Side-chain recognition between a minibinder and a Nudix hydrolase domain

The target is a Nudix hydrolase domain-containing protein, and the sequence used here may represent a single domain of it.

Target sequence: METNDLRMVEENFQFDIRASGILWNEETDAILLSMENDEQGIQVLPGGAVKRFETSQQAVVREMLEETGYETEIVRLLALIESTFSIEENTDKTYQQINFVYLLKRVAHSDRHKIVASEEKVRPVWKHRKDVKNVKPTILNEIIAEFPTSVRFEVSFD

The site consists mainly of beta strands, which present aliphatic and aromatic side chains interspersed with glutamates, together with neighboring loops and a short stretch of helix. The binder, a 66-residue miniprotein, lays two helices across this surface.

Starting binder sequence: MTEEQAIQSMKRVAAEMAYVIQTAEENAGALSESQLKVVVRMLKLLLFPYKWLQRKLEEAKRRRRQ

All structures and binding outcomes described here are computed, and none has been tested by experiment. Each round is compared with the parent sequence, meaning the best design up to that point.

Round 1 makes the mutation Phe48Arg in the binder's second helix, where the phenylalanine rests against target Met8 and Phe13. Predicted binding is stronger, and Arg48 enters the parent sequence. The arginine keeps both partners, while binder Pro49 gains contact with target Met8 and binder Met42 loses target Phe153. These shifts do not clearly explain the gain, though a flexible chain may fit here more easily than a rigid ring.

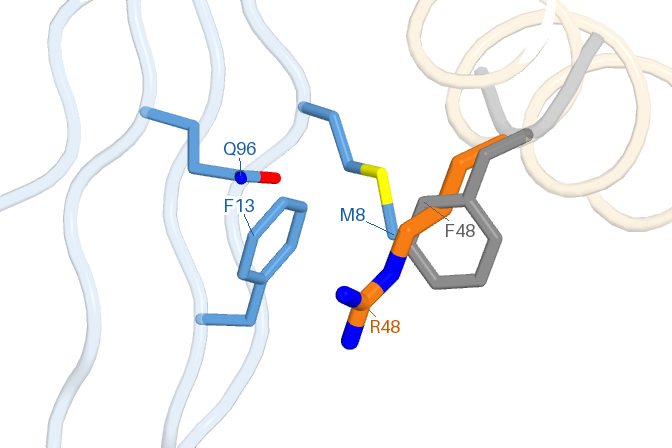
Phe48Arg near target Met8, Phe13 and Gln96, with the old side chain in gray, the new one in orange and target residues in blue. Only one of the repeated predictions is pictured each time, with dashes for its possible hydrogen bonds; only those that persist from model to model count as bonds in the text.

Round 2 tests Met42Phe. This second-helix methionine lies against target Leu80, Ile81, Glu82 and Ile98. The mutation is computed to be unfavorable. The ring reaches the same residues, but binder Leu31 and Gln35 lose their contacts with target Phe153, and binder Val38 loses Glu154 of the target. The bulkier group probably disturbs the seating of the helix, and Met42 stays.

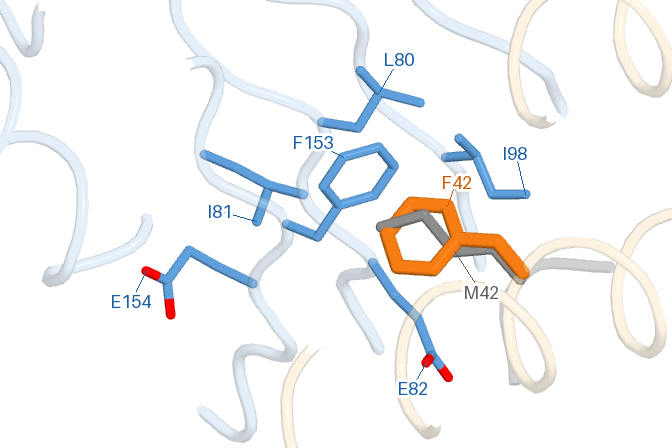
Met42Phe among target Leu80, Ile81, Glu82 and Ile98.

In round 3, Arg41Tyr replaces a second-helix residue that forms a salt bridge with target Glu82. Predicted binding is essentially unchanged, so the parent is retained. Tyrosine lies against target Glu82 and Val155, and the added packing may offset the lost ion pair. The hydrogen bond from binder Gln35 to the target backbone also disappears.

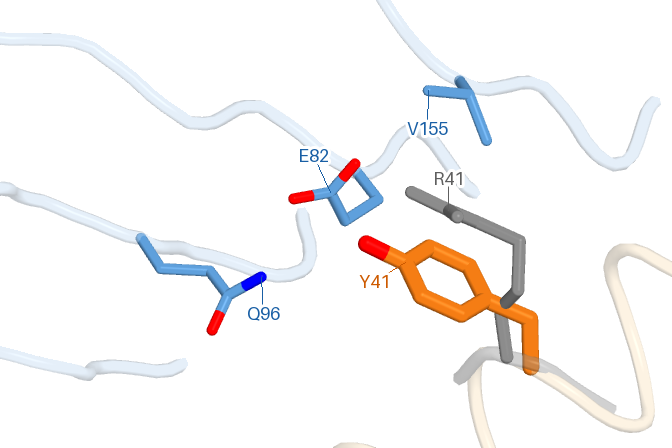
Arg41Tyr with target Glu82, Gln96 and Val155.

Round 4 introduces Arg12Met in the first helix. The arginine touches target Leu6, Arg52 and Thr55 and hydrogen-bonds to the backbone of Glu54. The calculation has no clear preference, and Arg12 stays. Methionine covers the same residues without that bond, while binder Glu16 gains one to the backbone of target Ser56 and binder Gln35 again loses its own. A long, flexible chain may supply much of what position 12 needs.

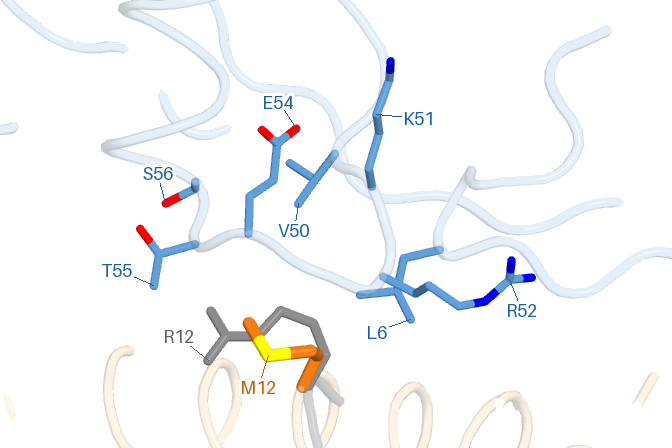
Arg12Met beside target Leu6, Arg52, Glu54 and Thr55.

The mutation in round 5 is Asn27Tyr, at a first-helix residue that touches target Val151 and hydrogen-bonds to its backbone. It is strongly disfavored by the calculation and is dropped. Tyrosine contacts target Ser150 and Val151 but makes no backbone bond, and binder Gln35 and Trp52 lose their hydrogen bonds too. A small amide apparently meets this loop at a distance that a large ring cannot match.

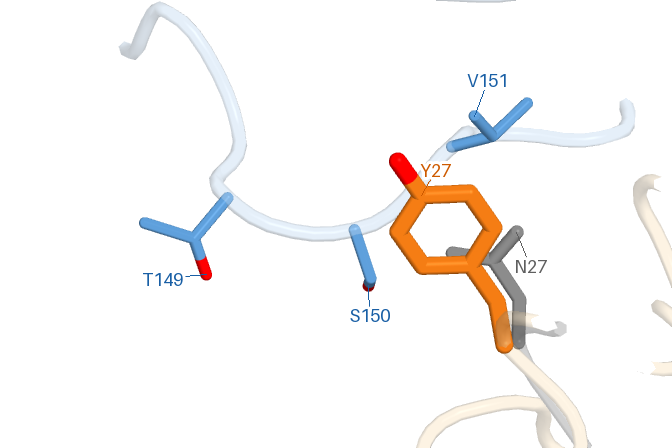
Asn27Tyr next to target Thr149, Ser150 and Val151.

Round 6 combines Tyr19Gln and Leu31Ile. Tyr19, in the first helix, hydrogen-bonds to target Gln57 and Tyr102 and lies against Gln57 and Phe100; Leu31, in the binder's connecting loop, touches target Phe153. Predicted binding is much weaker, and neither mutation is kept. Both new residues lack steady contact with the target, and contacts near the binder's amino terminus rearrange. Lost packing and hydrogen bonding are the likely cause, but the penalty cannot be divided between the mutations.

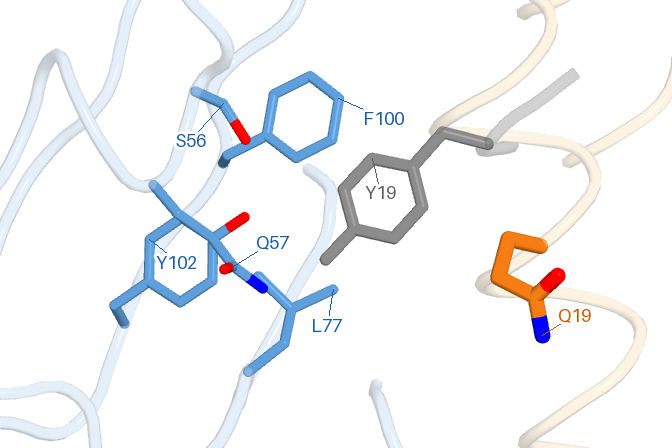
Tyr19Gln with target Gln57, Phe100 and Tyr102.

Round 7 pairs Glu16Ile in the first helix with Ser34Arg in the second. Glu16 touches target Ile17, whereas Ser34 has no steady partner. The pair is computed to be favorable, and both mutations join the parent sequence. Ile16 contacts target Ile17 and Phe100, nonpolar neighbors that plausibly suit a hydrocarbon better than a carboxylate. Arg34 forms a salt bridge with target Glu154, although it also approaches the like charge of Arg152. Either mutation, or both, could account for the gain.

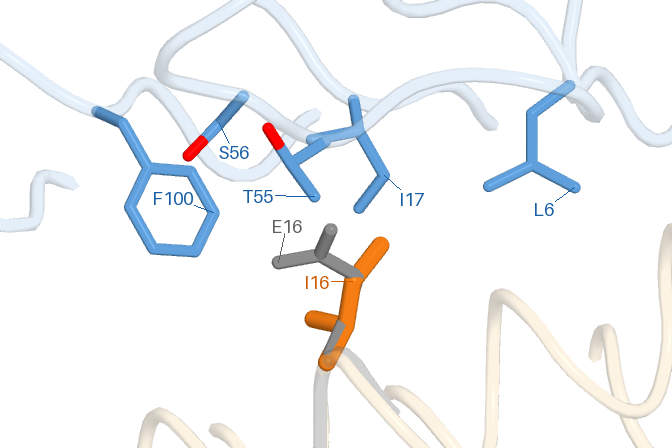
Glu16Ile near target Leu6, Ile17 and Phe100.

Round 8 tries Tyr19Trp, replacing the tyrosine that lies on target Phe100 and bonds to Gln57 and Tyr102. Predicted binding is weaker, and Tyr19 remains. Tryptophan touches all of these residues but forms neither hydrogen bond. This suggests that aromatic surface alone is insufficient and that the placement of the tyrosine hydroxyl matters.

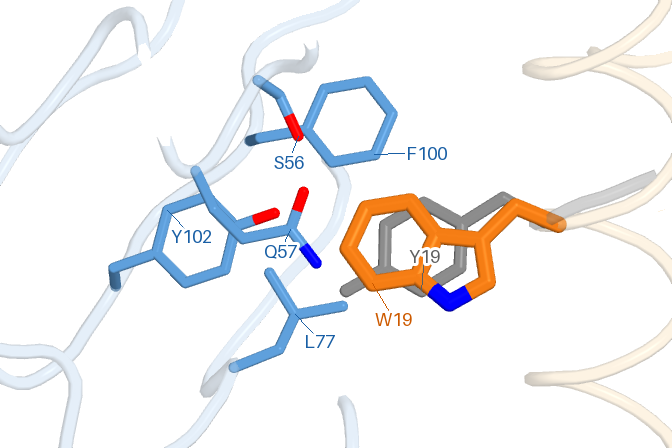
Tyr19Trp with target Gln57, Phe100 and Tyr102.

In round 9, Gln5Asp and Arg12Phe alter the first helix together. Gln5 touches target Arg52, while Arg12 contacts target Leu6, Glu54 and Thr55 and bonds to the Glu54 backbone. The calculation disfavors the pair, which is set aside. Asp5 gains a salt bridge with Arg52, but binder Gln8 and Ser9 lose their contacts with that arginine. Phe12 touches only target Leu6 and Val50. These losses may outweigh the new ion pair, though neither mutation is tested alone.

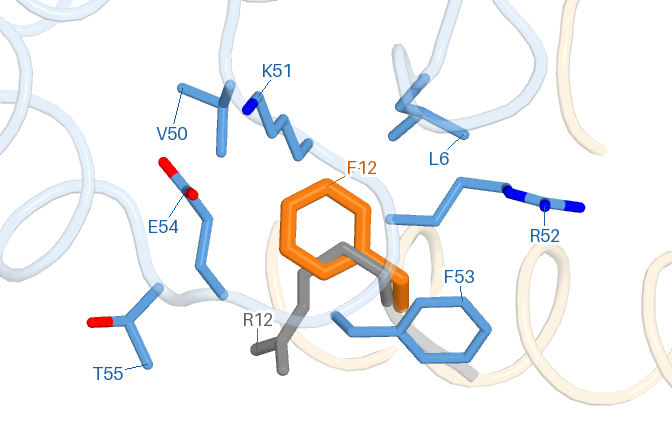
Arg12Phe among target Leu6, Val50, Glu54 and Thr55.

Round 10 makes Val38Ile, where the second helix meets target Phe153, Glu154 and Val155. The mutation is computed to be neutral, and valine is kept. Isoleucine has the same partners, so its extra carbon seems to be accommodated without adding anything useful.

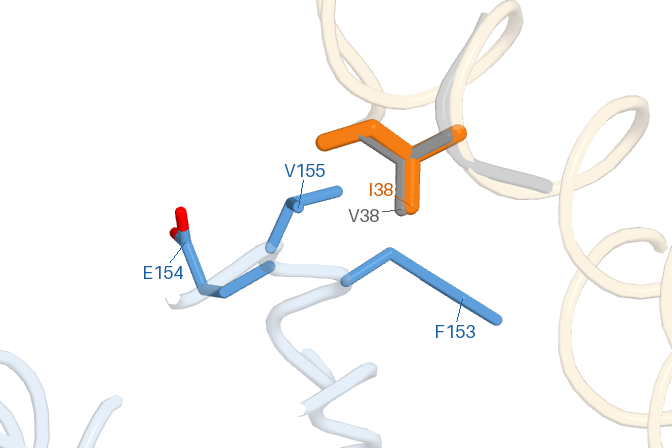
Val38Ile against target Phe153, Glu154 and Val155.

Round 11 applies Arg48Leu to the arginine lying along target Met8 and Phe13. Predicted binding stays about level, leaving the parent as it is. Leucine only grazes Met8, and binder Pro49 loses that contact, while binder Trp52 gains a hydrogen bond to target Glu10. A positive charge therefore appears unnecessary at position 48.

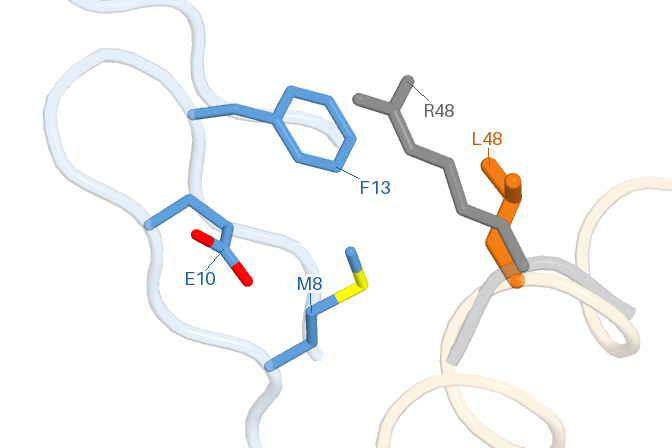
Arg48Leu near target Met8, Glu10 and Phe13.

Arg48Lys, in round 12, replaces the same neighbor of target Met8 and Phe13. The calculation rates it about equal to the parent, which keeps arginine. Lysine retains Phe13, gives up Met8 and hydrogen-bonds to target Gln96. The position seems able to trade one modest interaction for another.

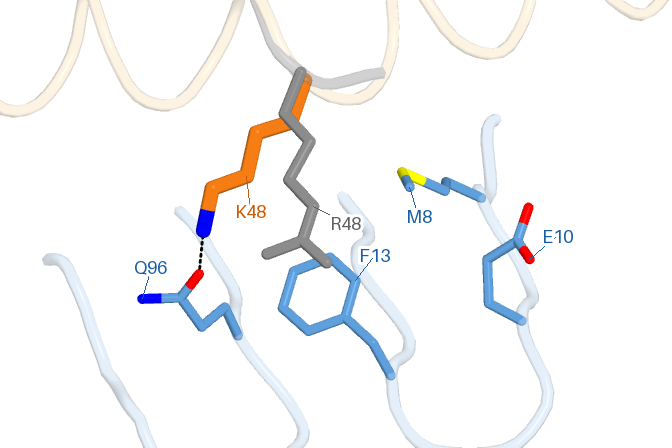
Arg48Lys with target Met8, Phe13 and Gln96.

Round 13 tests Gln5Tyr near the start of the first helix, where glutamine touches target Arg52. There is little change in predicted binding, and the mutation is not adopted. Tyrosine keeps Arg52 and reaches target Thr3, bonding to its backbone. The hydrogen bond to Arg52 meanwhile passes from binder Ser9 to Gln8. Added contact with the target's terminal segment may be worth little because such segments are often mobile.

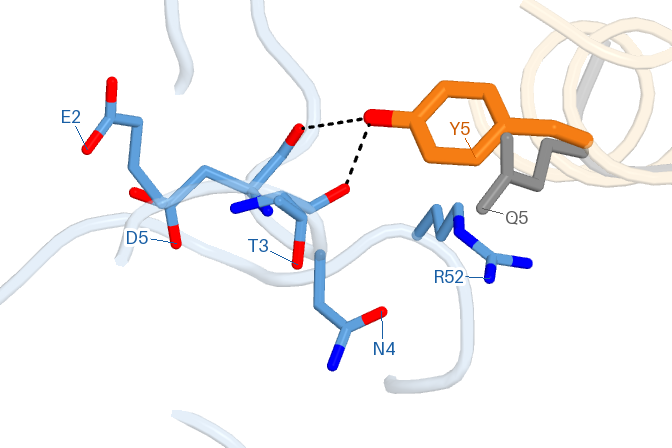
Gln5Tyr beside target Thr3 and Arg52.

In round 14, Leu45Lys changes a second-helix leucine that sits against target Phe15, Glu82, Gln96 and Ile98. The computed effect is negligible, and Leu45 stays. Lysine keeps only Glu82, and binder Met42 also loses some packing. Gains elsewhere may compensate: binder Arg41 reaches target Val155, and binder Arg48 forms a salt bridge with target Glu10.

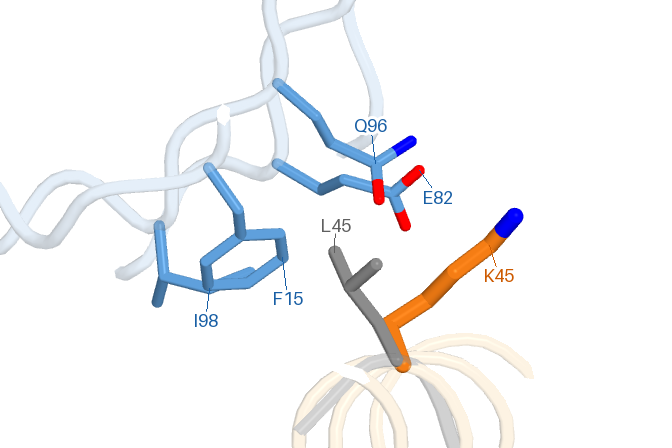
Leu45Lys among target Phe15, Glu82, Gln96 and Ile98.

Round 15 introduces Val20Tyr at a first-helix position that only brushes target Phe153. The mutation is computed to be unfavorable and is discarded. Tyrosine makes fuller contact with target Leu80 and Phe153, but binder Thr23 loses Phe153, and binder Leu45 loses target Phe15 and Ile98. The ring probably gains its contacts by displacing other parts of the interface.

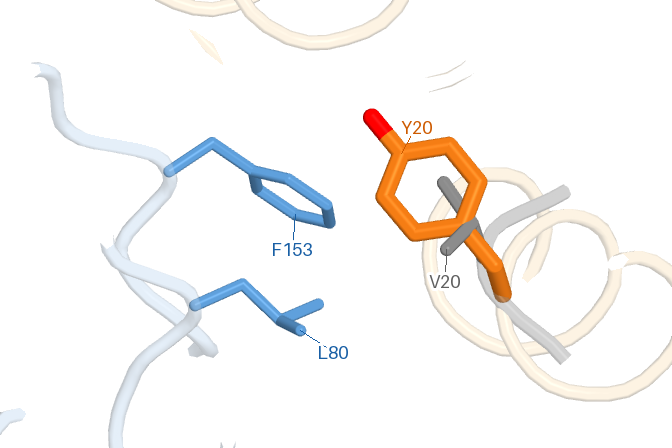
Val20Tyr with target Leu80 and Phe153.

Round 16 makes Gln35Met, early in the second helix, where glutamine hydrogen-bonds to the backbone of target Phe153. Predicted binding is far weaker, so Gln35 is retained. The variant cannot be placed reliably on the target, leaving its contacts unknown. A polar group may be needed beside this strand, but loss of the bond is an incomplete explanation, since it also vanishes without penalty in rounds 3 and 4.

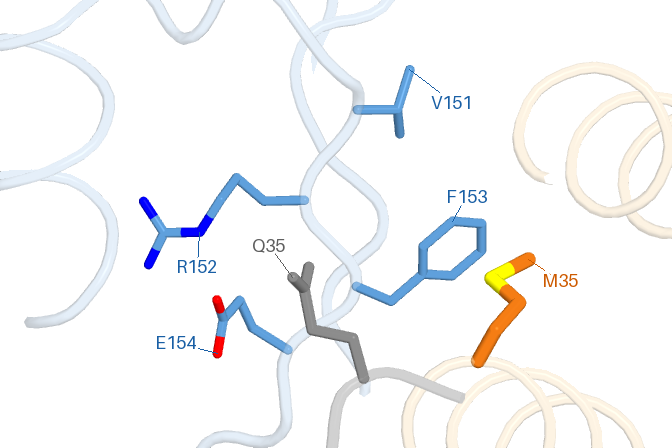
Gln35Met, laid onto the parent's pose, near target Arg152, Phe153 and Glu154.

Round 17 combines Arg41Ala and Arg48Val. Arg41 pairs with target Glu82, and Arg48 lies against target Met8 and Phe13. The combination is strongly disfavored by the calculation and is not carried forward. Ala41 scarcely reaches Glu82, Val48 keeps only Met8, and some first-helix contacts are lost as well. Shortening both side chains may remove too much support from the second helix, although their separate contributions are unresolved.

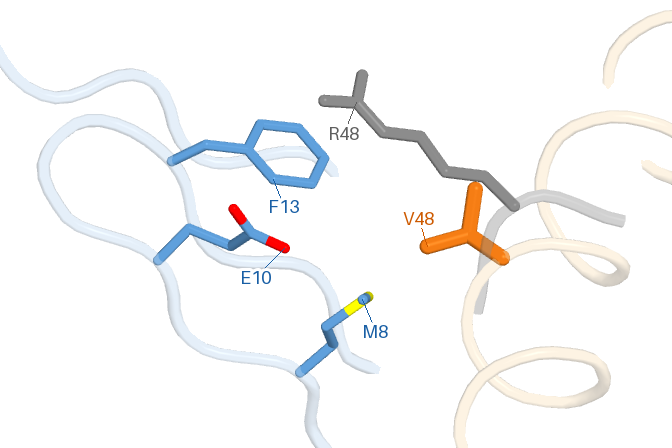
Arg48Val near target Met8, Glu10 and Phe13.

In round 18, Gln8Leu replaces a first-helix glutamine that touches target Arg52 and Phe53. Predicted binding is about the same, and the parent stands. Leucine preserves both contacts, suggesting that they do not depend on the amide.

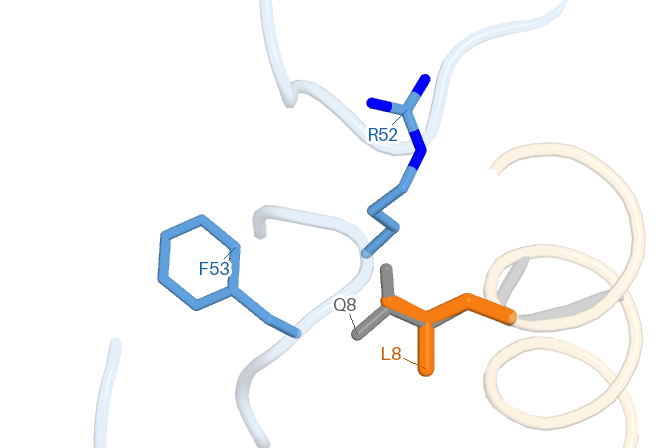
Gln8Leu beside target Arg52 and Phe53.

Round 19 joins Gln8Leu with Gln35Glu. In the parent, Gln8 touches target Arg52 and Phe53, and Gln35 bonds to the backbone of target Phe153. The pair is computed to be neutral and is not adopted. Leu8 keeps its partners, while Glu35 preserves the backbone bond and lies against Phe153, despite the nearby negative charge of target Glu154. Set beside methionine, this suggests that position 35 prefers a polar, hydrogen-bonding side chain.

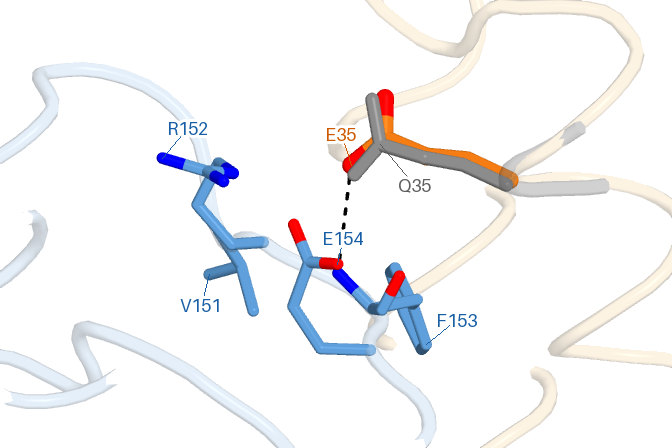
Gln35Glu with target Arg152, Phe153 and Glu154.

The best design of the series is the parent established in round 7, carrying Glu16Ile, Ser34Arg and Phe48Arg. Its predicted binding is much stronger than that of the starting sequence, and its interface is modelled with confidence.

Final binder sequence: MTEEQAIQSMKRVAAIMAYVIQTAEENAGALSERQLKVVVRMLKLLLRPYKWLQRKLEEAKRRRRQ

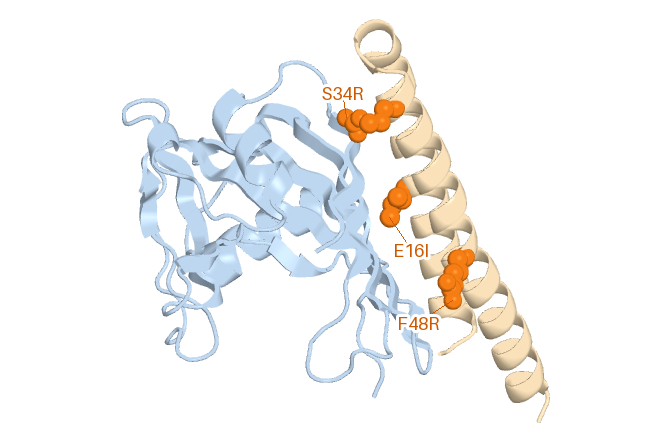
The final complex, with the target in pale blue, the binder in pale orange and the side chains of Ile16, Arg34 and Arg48 as orange spheres.

Against this target, the predictions favor moderately sized nonpolar side chains over the strands, flanked by well-placed polar groups. Binder Ile16 meets target Ile17 and Phe100, while binder Met42, Leu45 and Leu46 cover the surface around target Phe15, Leu80 and Ile98. Binder Thr23, Leu31, Val38 and Val39 gather around target Phe153. The preferred polar groups are tyrosine at binder position 19, for target Gln57 and Tyr102, and asparagine at 27 and glutamine or glutamate at 35, for the target backbone. Arginines at 34 and 41 pair with target Glu154 and Glu82, although Arg34 is assessed only together with Ile16, and tyrosine serves about equally at 41.

The calculation allows more freedom at binder positions 5, 8, 12, 38 and 45, each of which accepts a substitution, and at 48, where leucine and lysine match the arginine that is preferred to phenylalanine. It disfavors large rings at 20, 27 and 42, tryptophan at 19, methionine at 35, and shortening 41 and 48 together. Extra contact at one position brings no predicted benefit here when it costs the packing and hydrogen bonds of its neighbors.